# Mutating a minibinder against a bacterial DUF5675 protein

The target was a bacterial DUF5675 domain-containing protein.

Target sequence: MKLEVTRTNADDKSTLGTMTIEGHRQCFTLEDQFRKKKVKGQTRIPAGTYDVKLRTEGGFHKRYGKRFPDMHKGMLELQDVPGFKYILIHCGNDHEDTAGCILVGSSEYHDSERGYVLRSSADAYKRFYPKPTAVLESGGKVTIIITDIPGEVAVDDNQSPDKKAT

Starting binder: QNYDFRNPDDVERFLRALRRRALERGEFREAYNFLRELKRYVRRNYSGRTRDRLLDRVTHLEAEFELLALE

Computed backbone of the complex, before any changes:
Amino acid sequence: MKLEVTRTNADDKSTLGTMTIEGHRQCFTLEDQFRKKKVKGQTRIPAGTYDVKLRTEGGFHKRYGKRFPDMHKGMLELQDVPGFKYILIHCGNDHEDTAGCILVGSSEYHDSERGYVLRSSADAYKRFYPKPTAVLESGGKVTIIITDIPGEVAVDDNQSPDKKAT
Amino acid sequence: QNYDFRNPDDVERFLRALRRRALERGEFREAYNFLRELKRYVRRNYSGRTRDRLLDRVTHLEAEFELLALE
């Protein structure tokens, strides 16, 4: 089974895209911003093709087992991402809800302070999640292909806000 | 900044500030440990939809920083 994330828009906070399964539109996606040099927890993953497996341990797994008890089998985790570990597909609304993971949503909008924002993330997650999971549970292979914006590789990485908390 | 954790808006502002600071300083384990304590505080001191909303925020960050601390 082939998932495709096509990046369509990016700014200094986040990267908007769309997801298809076997060419069929599923949802919008949101990722972190592009950075020339990785900043841990604040950088989108490289474009490429990654195997997907179920992660059945840790806080997201336990949390999602309680949140979605009738469907949860594990977190969908991208394998062998260069320079990254533990890249999941999960619920969230904006760039403050990801540390490099892929968020899903039913619709999107742009806000001047939050960047791209997803709506109805849990609904999108519940519709998409069973399809690759059924394949993985049957012993089948799932891959995800992440494609950069056509003709534009990345947003300028010098746009990161430098803010201090006290 | 001073935060009054009896005010749910202050809890949310604190969570955003905690996340930002932890990412800037690489203090992932420390933030994870604090989020576990804040989760307990929210369970004891809030109820209804407000508790559910705050727990959703706290537990999301707790799970995120668990992974960052492992990486």

All structures and binding outcomes here were predicted by computer, and none was measured.

## Round 1: A63G and E66L

The binder mutations A63G and E66L ranked far lower than the starting design. On the binder's third helix, A63 had rested against target G59 and F60, while E66 had hydrogen-bonded to the backbone of target G59. The mutant could not be placed reliably. Glycine may have loosened the helix, and a leucine side chain cannot form that bond.

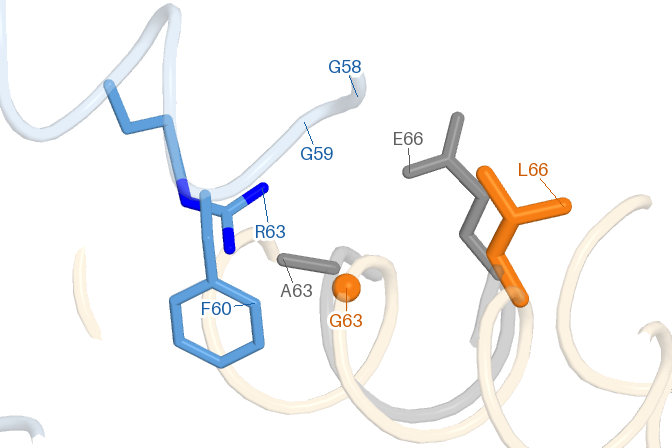
A63G and E66L beside target G58, G59, F60 and R63, with old side chains gray, new ones orange and target residues blue. Dashes in these pictures mark polar contacts in a single prediction; the text follows the consensus of the predictions, so the two can differ.

## Round 2: L23M and F28Y

L23M with F28Y came out about level with the start in the prediction and was not kept. On the first helix, methionine only grazed target G41 and Q42, where leucine had nestled. On the second, tyrosine leaned on target K40 as phenylalanine had, suggesting that either ring could serve.

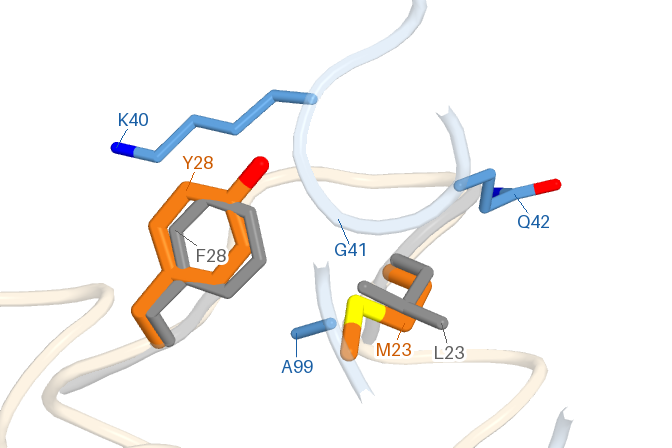
L23M and F28Y near target K40, G41 and Q42.

## Round 3: D56P and E71R

With D56P and E71R, predicted affinity was far lower. Binder D56 had formed a salt bridge with target R63, and the terminal E71 another with target K38. No trustworthy binding arrangement emerged. Proline may have disrupted the third helix, while arginine may have been repelled by the target's lysines.

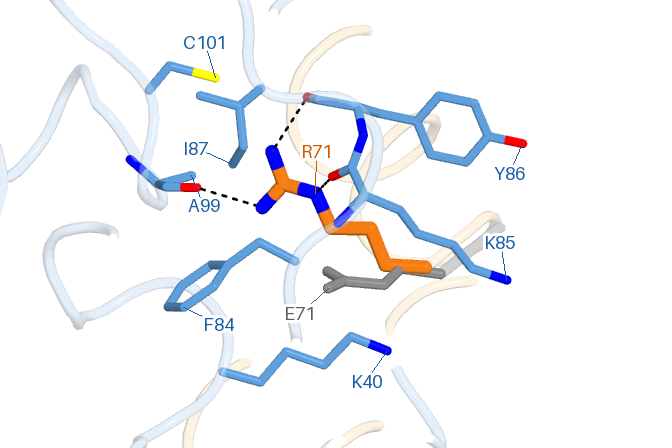
E71R with target K40, K85 and Y86.

## Round 4: L68F and L70N

L68F and L70N, at the end of the third helix, were together inferior by the score. Both kept their target partners, K40 and A99 for F68 and Y86 for N70. However, binder E64 lost its hold on target A99, perhaps because the larger ring shifted the helix.

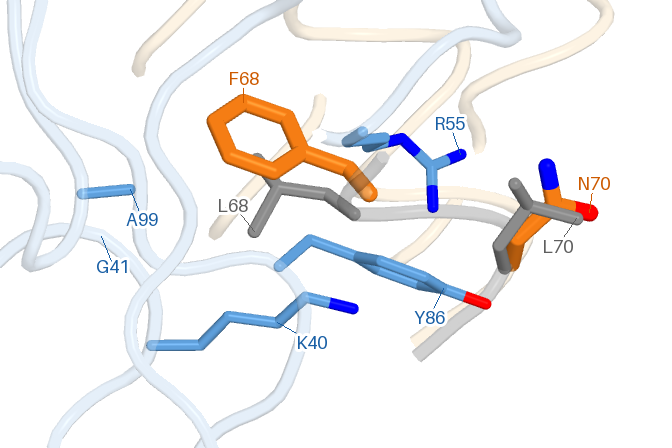
L68F and L70N beside target K40, Y86 and A99.

## Round 5: E24A and L67F

Pairing E24A with L67F left the design behind the start in the prediction. Binder position 24 had little contact either way. F67 retained leucine's hydrophobic target neighbors, F60, Y86 and L88, and also reached target R55, but binder E66 slipped off target G58. The ring may have been too bulky.

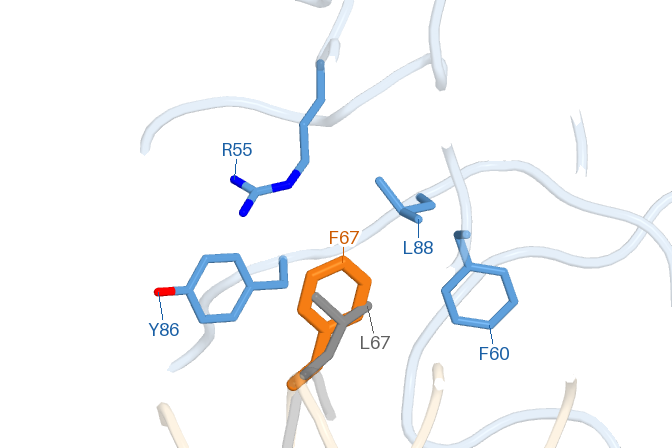
L67F among target R55, F60, Y86 and L88.

## Round 6: A63D

A63D ranked higher than the start and became the current lead. Aspartate kept alanine's contacts with target G59 and F60 and added a salt bridge to target R63. That arginine gave up its bonds to binder D56 and T59, so position 63 seemed a better place from which to engage it.

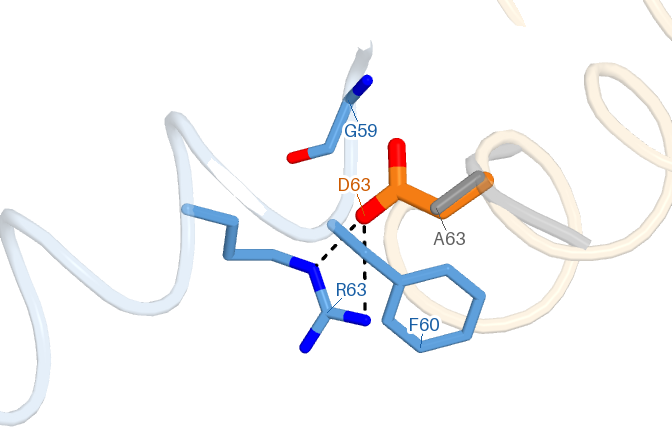
A63D with target G59, F60 and R63.

## Round 7: R19E and L67I

R19E and L67I came out far behind the current lead in the prediction. From the first helix, R19 had hydrogen-bonded to the backbone of target H95, E96 and T98. Glutamate lost those bonds and put a negative charge near the acidic E96, while I67 lost contact with target L88. Either change could have hurt.

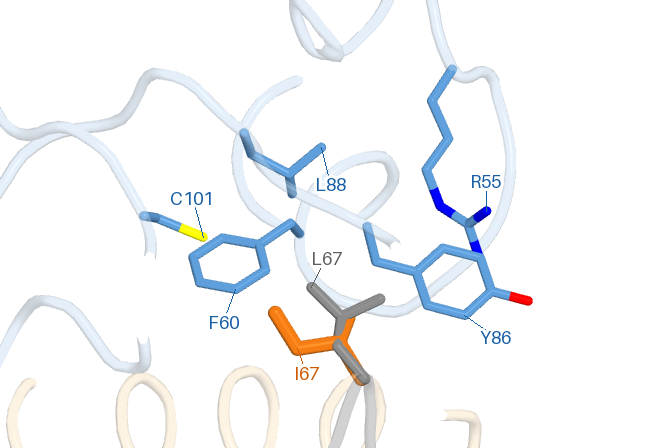
L67I among target F60, Y86 and L88.

## Round 8: L23S and E64H

Predicted affinity was about unchanged with L23S and E64H, so the current lead stayed. S23 hydrogen-bonded to target Q42 and the K40 backbone. H64 traded glutamate's bonds to the backbone of target T98 and A99 for bonds to target H90 and the D97 backbone. Binder R19 lost some backbone bonds, possibly offsetting the gains.

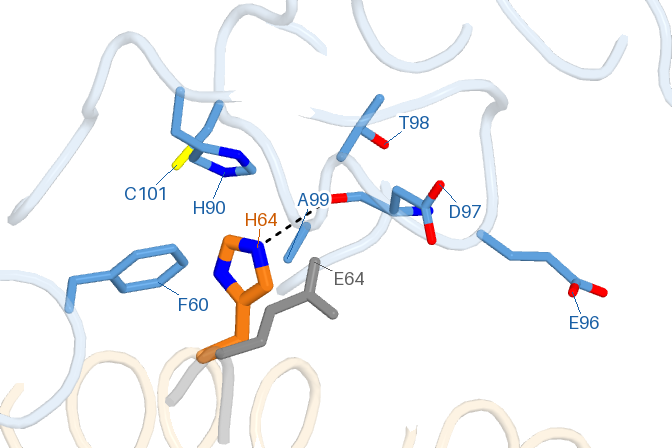
E64H near target H90, D97, T98 and A99.

## Round 9: T59Y and L67F

By the score, T59Y with L67F was far inferior. Tyrosine lay against target R63, which threonine had only brushed, and F67 again reached target R55. Binder R19, H60 and E64 each lost some contact along target H95 to T98, suggesting that the added bulk on the third helix disturbed the fit.

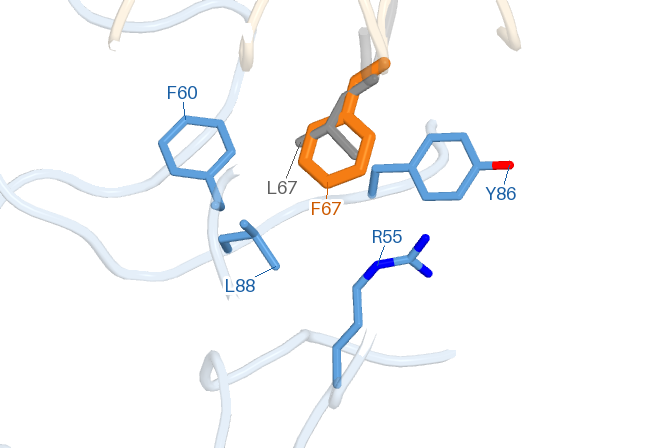
L67F beside target R55, F60, Y86 and L88.

## Round 10: L23M and F28E

The combination of L23M and F28E ranked lower than the current lead. E28 gained a salt bridge with target K40, but M23 lost leucine's contact with target Q42, and binder E64 let go of target T98. Since L23M had been tolerated alongside F28Y, losing the ring was a plausible cause.

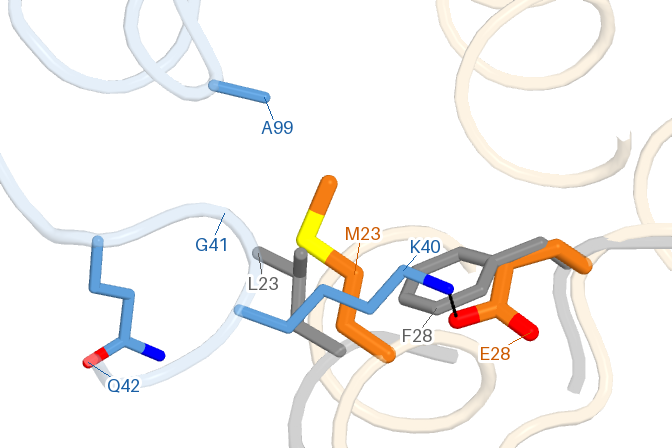
L23M and F28E near target K40, G41 and Q42.

## Round 11: H60W and L68R

H60W and L68R roughly tied with the current lead by the score and were not adopted. Tryptophan hydrogen-bonded to the backbone of target C91, whereas histidine had used D97. R68 added bonds to the backbone of target K85, Y86 and A99. Binder R19 and E64 lost bonding elsewhere, which may have canceled any benefit.

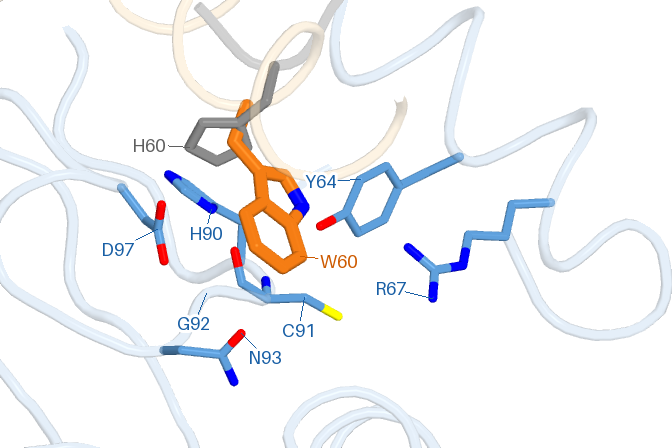
H60W with target C91, G92, N93 and D97.

## Round 12: E66K and L67F

E66K plus L67F gave a far lower predicted affinity. Glutamate had engaged target G58 and G59, but lysine found no lasting partner. F67 reached target R55 again, while binder L70 and E71 stopped resting against target Y86 and K85, respectively. The binder's tail end appeared less well seated.

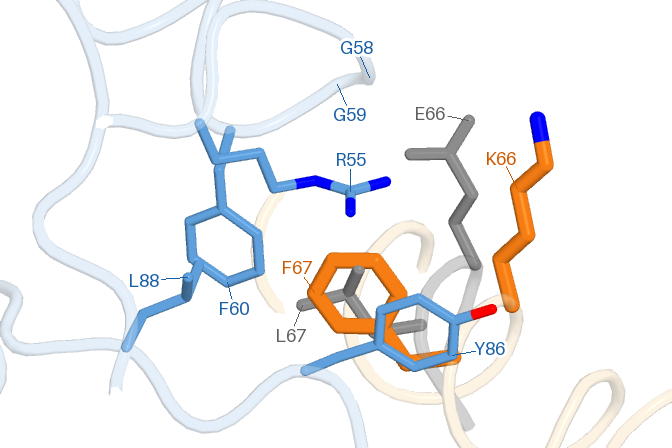
E66K and L67F near target R55, G58, G59 and Y86.

## Round 13: E66Q

On its own, E66Q was inferior by the score. Glutamine kept the backbone bond to target G59 but lost contact with G58, and binder E64 parted from target T98. The two side chains are similar in size, so the negative charge probably mattered, although E66 had shown no salt bridge.

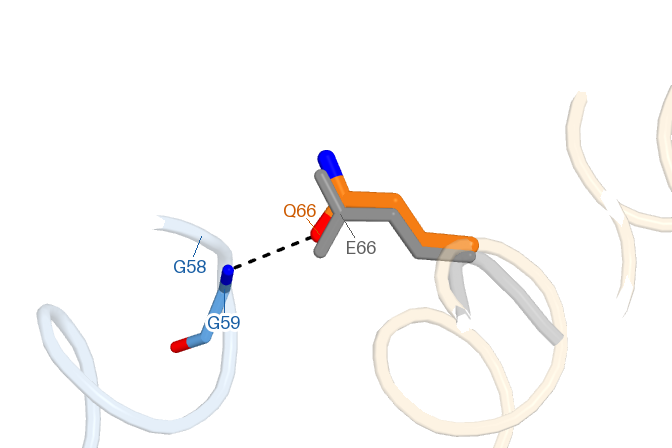
E66Q beside target G58 and G59.

## Round 14: L23V

L23V came out behind in the prediction. Valine touched target G41 and Q42 just as leucine had, so local contacts did not explain the result. Valine branches close to the backbone, which may have suited the first helix poorly; on that helix, R16 lost contact with target E96.

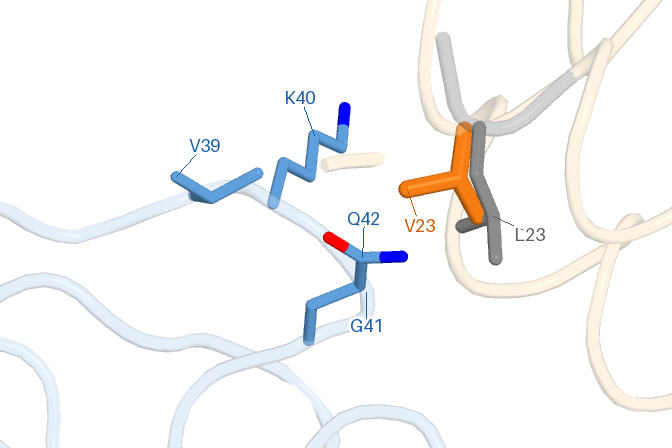
L23V near target K40, G41 and Q42.

## Round 15: L70V and E71Q

Predicted affinity was lower with L70V and E71Q. Valine still met target Y86, and glutamine kept the backbone bond to target K85, but the salt bridge to target K38 disappeared. That loss may have outweighed new salt bridges made by binder R20 and D56.

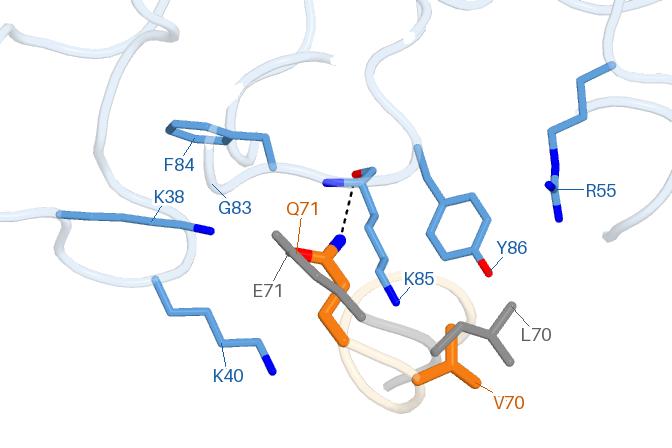
L70V and E71Q with target K38, K40, K85 and Y86.

## Round 16: T59S and E64D

T59S with E64D was superior by the score, and both joined A63D in the current lead. Serine settled against target R63, which threonine had hardly reached. Aspartate stayed against target A99 but lacked glutamate's backbone bonds to T98 and A99. Smaller side chains may have eased the fit, though the contacts did not clearly explain the gain.

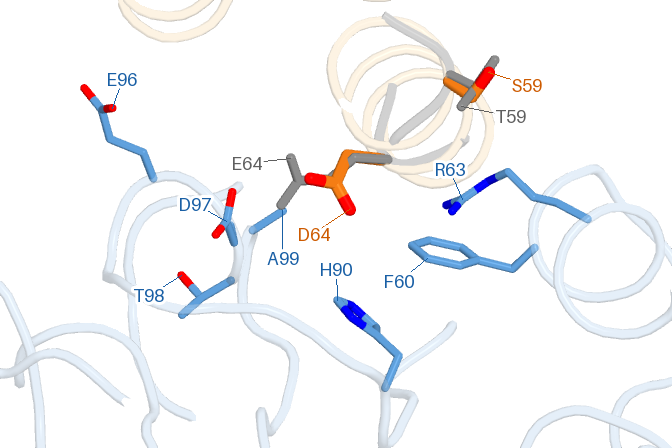
T59S and E64D near target R63, T98 and A99.

## Round 17: F28Y

F28Y ranked about even with the current lead and was not kept. Tyrosine lay against target K40 as phenylalanine had, and its hydroxyl gained no bond to the target. Binder L23 and L68 lost contact with target G41 at no evident cost.

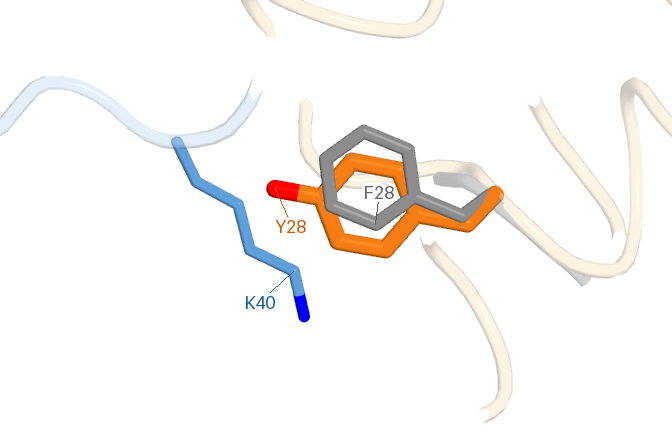
F28Y beside target K40.

## The final design

The best design came from round 16, carried T59S, A63D and E64D, and ranked far higher than the start, with a confidently predicted interface.

Final binder: QNYDFRNPDDVERFLRALRRRALERGEFREAYNFLRELKRYVRRNYSGRTRDRLLDRVSHLEDDFELLALE

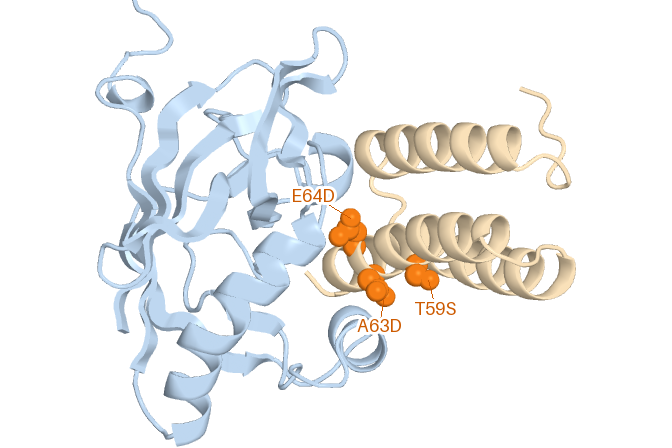
The final complex, with the target pale blue, the binder pale orange and the T59S, A63D and E64D side chains as orange spheres.

## What this target wants from a binder

The predictions favored an interface carried by the binder's third helix, with acidic side chains around a hydrophobic center. The clearest preferences were aspartate at 63, paired with target R63, and glutamate at 66, beside target G58 and G59. Serine at 59 and aspartate at 64 were favored together but never tested separately.

Binder L67 sat against target F60, Y86 and L88, flanked by the binder's L68 and L70, while H60 bonded to target D97 and E71 to target K38. From the other helices, R19 bonded to the backbone of target E96, L23 met target G41 and Q42, and an aromatic ring at 28 lay against target K40.

The predictions disfavored valine at binder position 23 and glutamine at 66. Designs also ranked lower whenever they replaced L67, L70 or E71, made 19 or 28 acidic, or put glycine or proline into the third helix, though each of those mutations came with a partner that may have shared the blame.